How does a small helical protein grip a surface where greasy and charged side chains lie side by side? That is the problem posed by our target, Protein yippee-like. Covering nonpolar groups pays, but any polar group stripped of water needs a new partner.

The target: MGVKCRENLGGKIIYRCDTCDTYLTHRGSLVSTRFTSGHGPAWLFFEVVNIYYGNAVYRNLVTGRHIVRYIYCKGCSTKLGWFYEMAFVNGQEYKEGCKILEVALIREETDDMPETPFGRHILTSV

The starting minibinder, 80 residues long: NNLSPSGEKKRVEAGYKMHLKELIAEAEELIKESGSPKAKELLKEMKQADKDGKAEAKTKELAHKLRKLQKEHEAALAAQ

Backbone model:
């Protein structure tokens, strides 16, 4: 029995796991593009779905001490980034509850369907 | 560097305990500067949490309370 990856926040500009195309989040959830990981650019999102969490770890980041959890794609277990559980430094609390996605591991797409001569089809649920 | 799951859990617990002790010191400074009765009550809460081994459960709430009192004190000084 596989892990369900059916959550969808909607949005016109969306982000999927680059490895398995699982929906992760959308542009409206983007808080900041001014983050980095040891592997390159990273973006902070308010809400990310279809992920699971690792154990809490203590990290002393450039911005100070934090408790974080790595986050993994439910579809393929790729380690996508991390979740900020606690920020110990005054002024960093806005990150609590937000998730970092490493930009190299996600793919942006527009969630639109082109119009057809016969009209549009309604998305059927399962 | 503890790579085992149990070692990492201990580092997380130690991080919360260390932060709670830092908050206690900050509350003591606020009391010294302001004499705030609310800061005195908060300090008692912090010390009790430390004594009870509740740092992981309580530190986020206690930190937010302290930051609110620090902002109120700064605002009071600016109004003088």
């Amino acid at each position: 029995m596989g892990v369900k990856c059916r959550e969808n926040l909607g949005g016109k500009i969306i982000y999927r796991c680059d490895t398995c195309d699982t929906y992760l989040t959308h542009r409206g959830s983007l808080v900041s593009t001014r983050f980095t990981s040891g592997h390159g650019p990273a973006w902070l999102f308010f809400e990310v779905v279809n992920i699971y969490y690792g154990n809490a770890v203590y990290r002393n980041l450039v911005t100070g001490r934090h408790i974080v959890r790595y986050i993994y794609c439910k579809g393929c277990s790729t380690k996508l980034g991390w979740f900020y559980e606690m920020a110990f430094v005054n002024g960093q609390e806005y990150k609590e509850g937000c998730k970092i996605l490493e930009v190299a591991l996600i793919r942006e797409e527009t969630d639109d369907m082109p119009e057809t001569p016969f009209g549009r089809h309604i998305l059927t649920s399962v | 560097n503890n790579l085992s799951p149990s070692g990492e859990k201990k580092r997380v617990e130690a991080g919360y305990k260390m932060h709670l002790k830092e908050l206690i010191a900050e509350a003591e400074e606020l009391i010294k500067e302001s004499g705030s009765p609310k800061a005195k009550e908060l300090l008692k809460e912090m010390k009790q949490a430390d004594k009870d081994g509740k740092a992981e459960a309580k530190t986020k709430e206690l930190a937010h309370k302290l930051r609110k009192l620090q902002k109120e004190h700064e605002a009071a000084l600016a109004a003088q």

Every structure and effect described here comes from computer prediction, with nothing measured. Each mutant is compared with the parent, the best design so far. Residues belong to the binder unless marked as the target's.

## Mutant 1

Q: Would M18I, E22Q, K60R and H64K be a step backward for this binder?

A: Yes, predicted binding worsens. The mutations fall in helices 1 and 3, but neither parent nor mutant docks reliably, so contacts cannot tell us why.

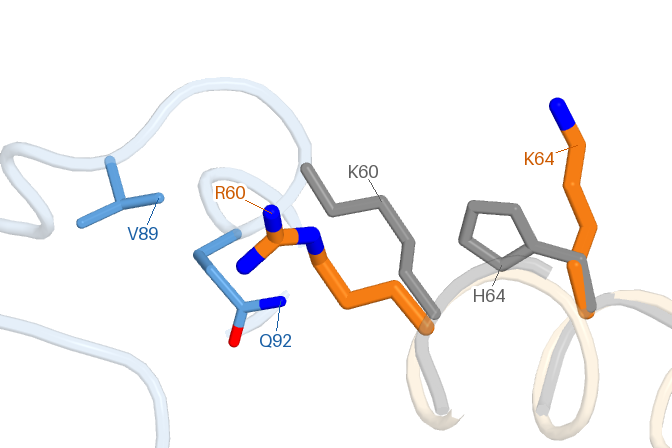
K60R and H64K near target V89 and Q92, with the parent overlaid on the mutant's pose, old side chains gray, new ones orange and target residues blue. Dashes in these pictures mark polar contacts in a single prediction; the description keeps to bonds found in a majority of the models.

## Mutant 2

Q: Is E8Y with H64R deleterious to binding?

A: Yes, it is predicted to be deleterious. An aromatic ring on helix 1 and a long cation on helix 3 leave the binder's placement unresolved.

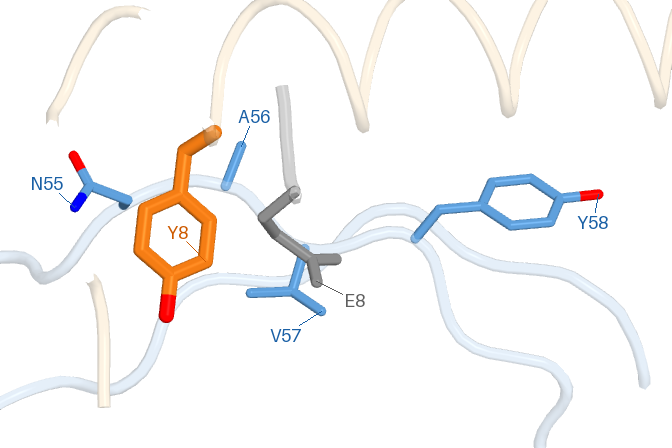
E8Y near target N55, A56, V57 and Y58.

## Mutant 3

Q: Is E22W with K60W an improvement or a regression?

A: A computed regression. Tryptophans replace charges on helices 1 and 3, offering ample surface to bury, yet no dependable interface emerges.

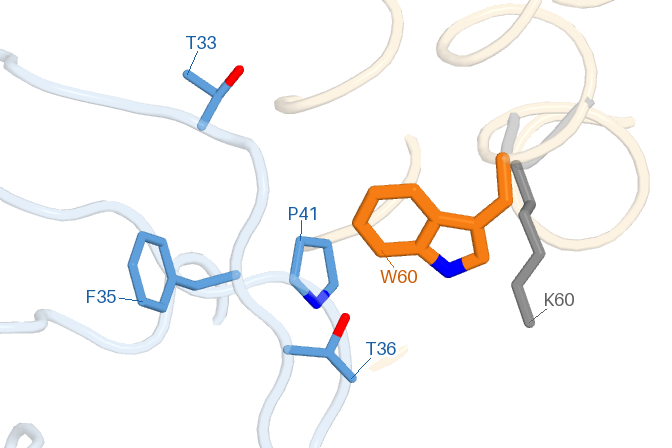
K60W near target T33, F35, T36 and P41, with the parent overlaid on the mutant's pose.

## Mutant 4

Q: Would G7E with K68R set the binder back?

A: Yes, modelled binding worsens. Glutamate generally suits a helix better than glycine, and arginine keeps helix 3's charge, but docking remains too uncertain to explain the decline.

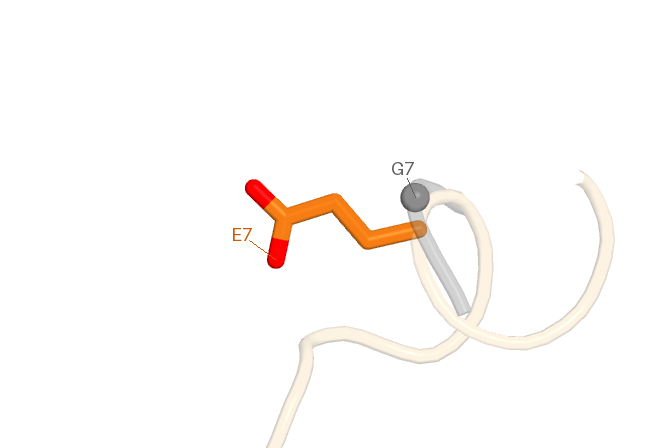
G7E, with no target residue near enough to draw.

## Mutant 5

Q: Are R11H, G15A, H19R and E22Q together deleterious?

A: Yes, in the prediction. All four lie in helix 1, and without a settled interface we cannot apportion blame.

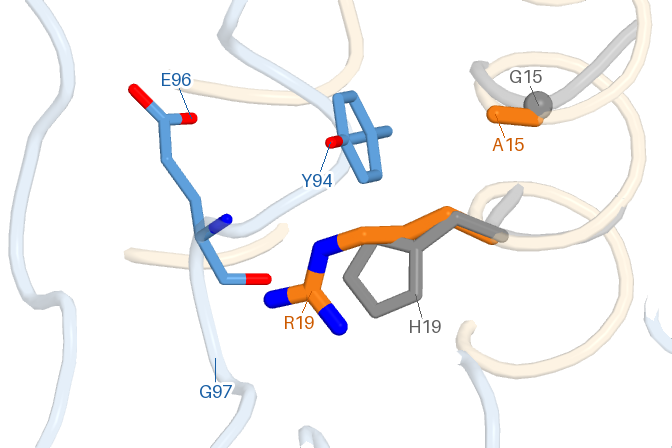
H19R and G15A near target Y94, E96 and G97, with the parent overlaid on the mutant's pose.

## Mutant 6

Q: Does R67Q improve on the parent or fall behind?

A: It falls behind in predicted binding. Helix 3 loses a positive charge that may be useful, though neither design is placed firmly enough to identify a partner.

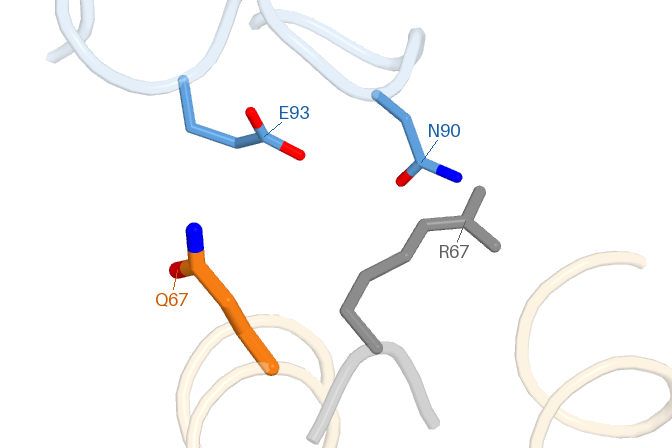
R67Q near target N90 and E93.

## Mutant 7

Q: Would G15A alone be a step backward?

A: No, a predicted step forward, and this becomes the parent. The binder now docks in a definite way, with A15 on helix 1 against target Y58 and F88. The added methyl probably both steadies the helix and fills space beside those rings. Mutant 5 also contained G15A, so its companions apparently masked the benefit.

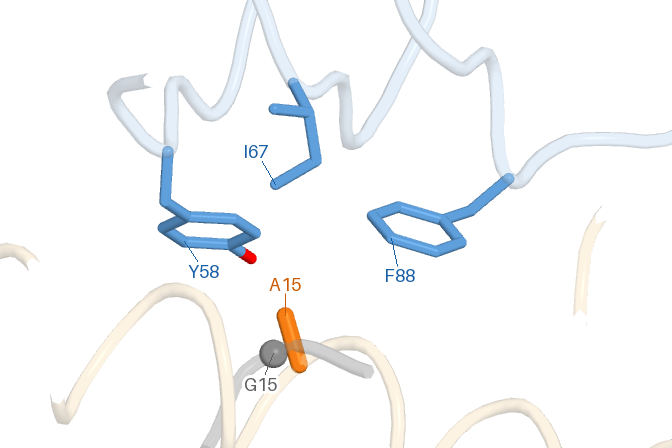
G15A near target Y58, I67 and F88.

## Mutant 8

Q: Does Y16M with K60R harm binding?

A: Yes, harm is predicted. In the parent, Y16 on helix 1 covers target I67, M86 and F88, while K60 on helix 3 touches target M86 and hydrogen-bonds to the backbone of target E85. The mutant's placement becomes uncertain. Methionine may miss the ring's broad contact, or arginine may fit less well than lysine.

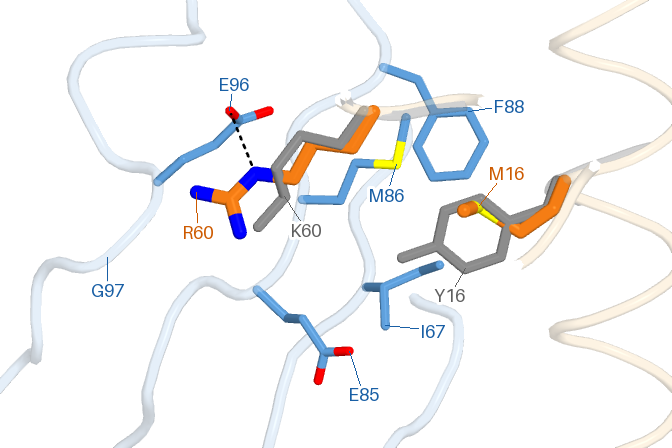
Y16M and K60R near target I67, E85, M86 and F88.

## Mutant 9

Q: Is N1D an improvement or a regression?

A: Neither; computed binding is on par, and the parent stays. This terminal loop position makes no lasting target contact with either side chain, which probably explains the indifference.

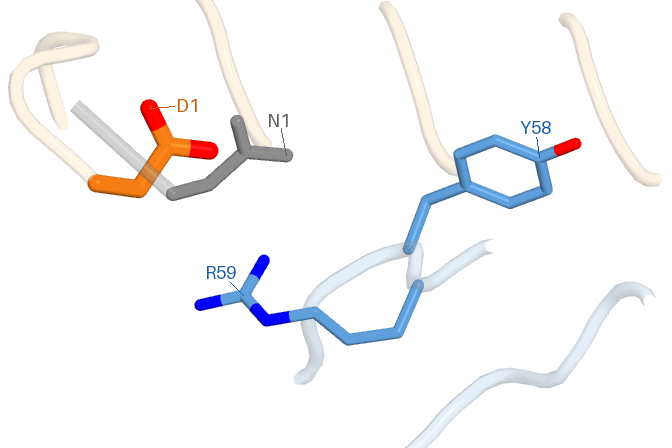
N1D near target Y58 and R59.

## Mutant 10

Q: Would E8F with R67S lose ground?

A: Yes, predicted binding worsens sharply. E8 lies against target V57 and hydrogen-bonds to the backbone of target Y58; R67, on helix 3, meets target N90 and forms a salt bridge with target E93. Phenylalanine cannot supply that hydrogen bond, nor serine that charge, and either loss could explain why docking becomes unreliable.

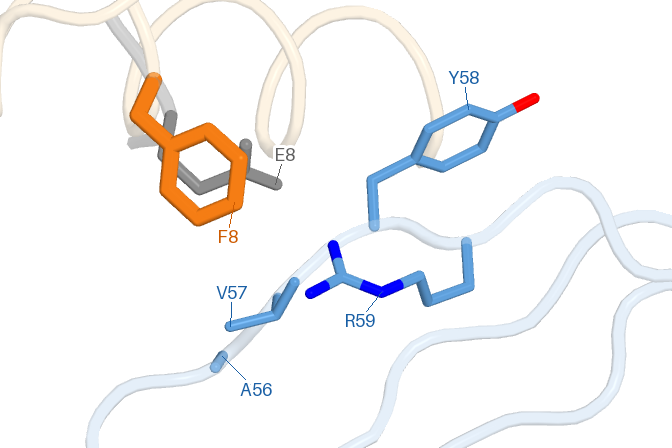
E8F near target A56, V57, Y58 and R59.

## Mutant 11

Q: Is E8I with H19W deleterious?

A: Yes, severely so in the model, which no longer settles on an arrangement. Isoleucine lacks E8's polar tip for the backbone of target Y58, and tryptophan may be too large where H19, on helix 1, meets target F88.

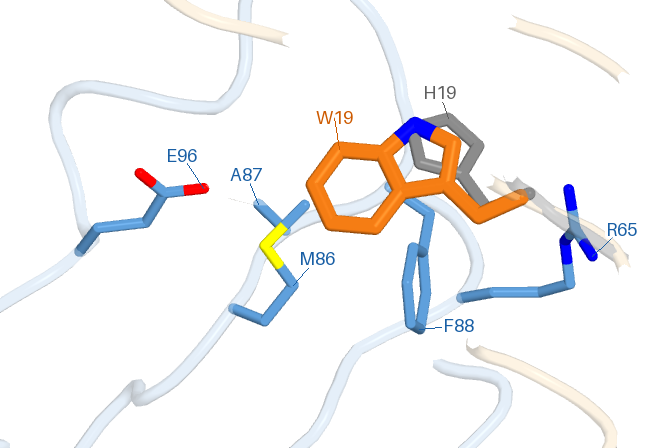
H19W near target R65, M86 and F88, with the mutant overlaid on the parent's pose.

## Mutant 12

Q: Is R11E with K58V a gain or a loss?

A: A predicted gain, and both mutations carry forward. R11 only grazes target Y58, whereas E11 rests against it, although E8 loses its backbone hydrogen bond there. Binder position 58, on helix 3, has no steady target contact before or after. Closer packing is a plausible cause, but neither mutation is tested alone.

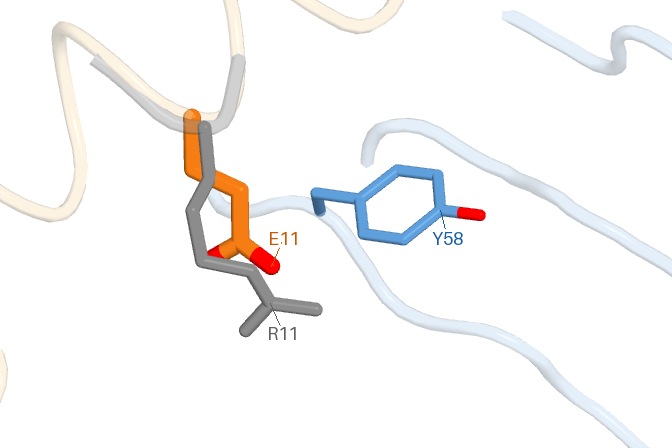
R11E near target Y58.

## Mutant 13

Q: Would A15I with E22W be a step backward?

A: Yes, a large one in computed binding, and the docking becomes doubtful. Branched isoleucine may crowd target Y58 and F88 where alanine fits. Tryptophan, further along helix 1, cannot keep E22's salt bridge with target R65.

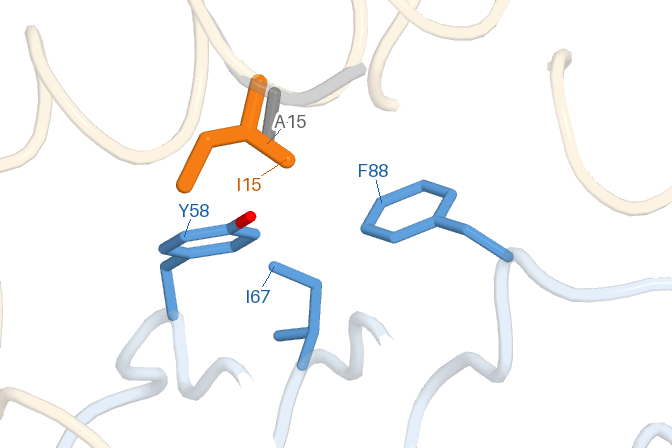
A15I near target Y58, I67 and F88, with the mutant overlaid on the parent's pose.

## Mutant 14

Q: Is E8Q with A25P deleterious?

A: No, it is predicted to be advantageous and becomes the parent. E8 by now only brushes target V57, while Q8, similarly shaped but neutral, packs against it and may be easier to bury. Position 25 makes no steady target contact either way, though proline could contribute by reshaping helix 1.

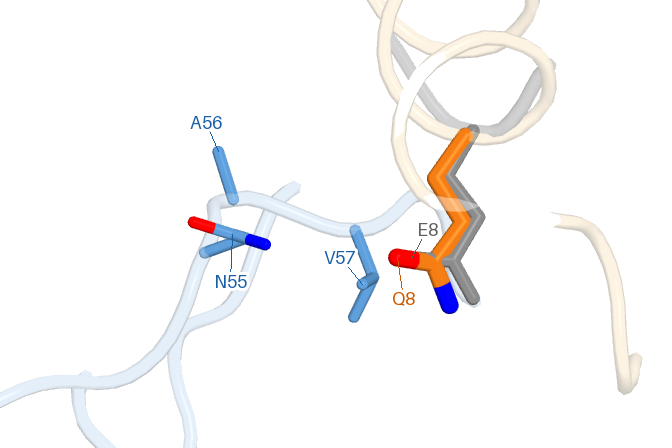
E8Q near target N55, A56 and V57.

## Mutant 15

Q: Is A15F with H64Y an improvement or a regression?

A: A large predicted regression, leaving no trustworthy placement. Phenylalanine, like isoleucine earlier, may overfill A15's space beside target Y58 and F88. But tyrosine also replaces H64, which hydrogen-bonds to target E96, so crowding is only one candidate.

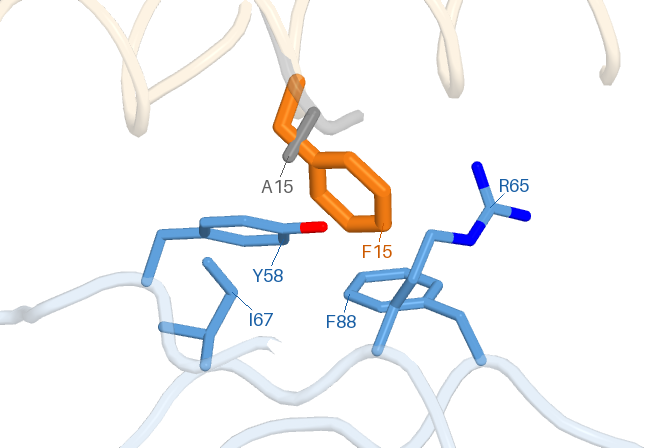
A15F near target Y58, R65, I67 and F88.

## Mutant 16

Q: Would E22D with R67I set the binder back?

A: Yes, modelled binding is far worse and the docking unclear. Aspartate keeps E22's charge but may fall short of target R65, while isoleucine lacks the length and polar end that R67 brings to target N90.

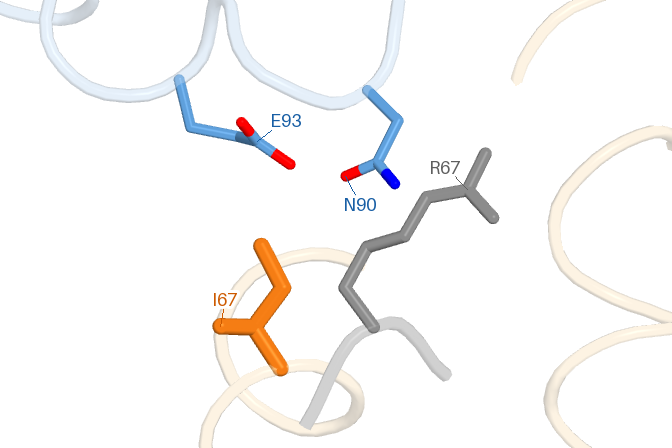
R67I near target N90 and E93.

## Mutant 17

Q: Do E29K, K38E, T59F and E61P harm binding?

A: No, together they are predicted to help, and all are kept. T59 has no steady target contact, but F59 reaches from helix 3 onto target M86 and F88, good nonpolar partners for a ring. The other three positions stay out of steady contact.

Elsewhere, H19 gains packing and a hydrogen bond with target Y58. A15 loses touch with target F88, as does K60 with target E96, and E22's salt bridge to target R65 disappears. F59 is a tempting explanation, but it is never isolated.

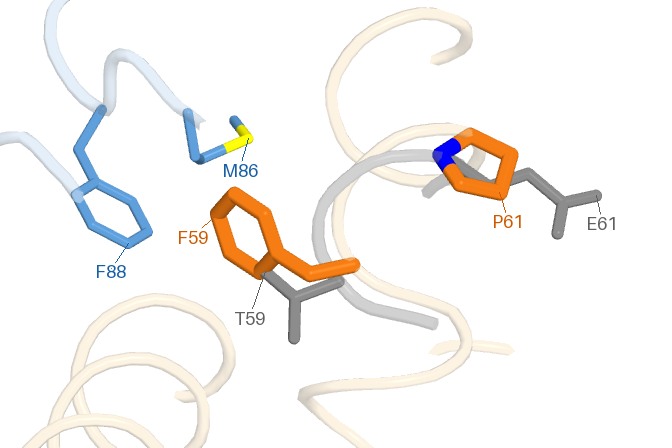
T59F and E61P, with target M86 and F88.

## Mutant 18

Q: Does N1Y with H19N improve on the parent or fall behind?

A: It falls far behind in predicted binding. N19 hydrogen-bonds to target Y58 and R65 and still touches target F88, but lacks H19's packing against the first two. Y1 loses N1's glancing contact with target Y58 and R59. Q8 shifts from target V57 to N55, and V12 leaves target V57 and I67. Added hydrogen bonding apparently fails to repay the lost packing.

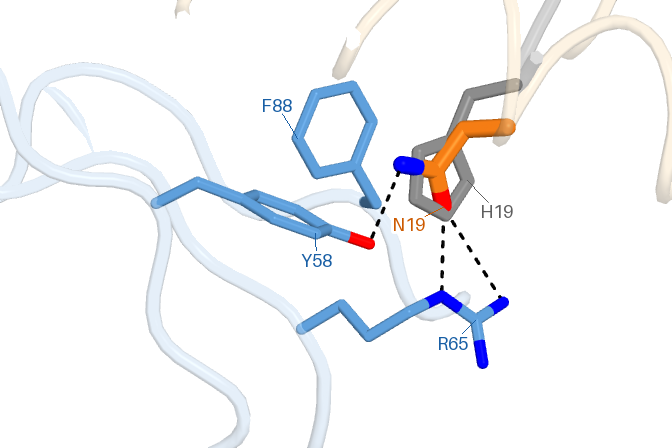
H19N near target Y58, R65 and F88.

## What this target wants

The best design is mutant 17, confidently docked and predicted to bind far better than the start. It carries E8Q, R11E, G15A, A25P, E29K, K38E, K58V, T59F and E61P.

Its sequence: NNLSPSGQKKEVEAAYKMHLKELIPEAEKLIKESGSPEAKELLKEMKQADKDGKAEAVFKPLAHKLRKLQKEHEAALAAQ

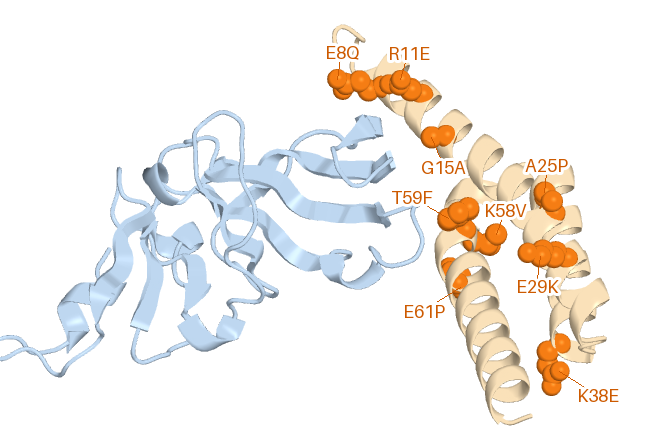
The final complex, with the target pale blue, the binder pale orange and side chains that differ from the start as orange spheres.

The predictions favor covering target Y58, I67, M86 and F88 with closely fitted side chains. On helix 1, that means a small alanine at 15, the only isolated gain, with nonpolar V12, aromatic Y16, and a histidine at 19 that both packs and hydrogen-bonds. E11 and M18 also lean on target Y58, and helix 3 adds the ring of F59.

Around that core, they favor polar side chains with reach: Q8 for target N55 and V57, K60 for the backbone of target E85, H64 for target E96, and R67 for target N90.

They disfavor glycine at 15. More tentatively, since these mutations come in combinations, they argue against bulk at 15, greasy residues at 8, replacing Y16 or H19, and shortening R67 to serine or isoleucine.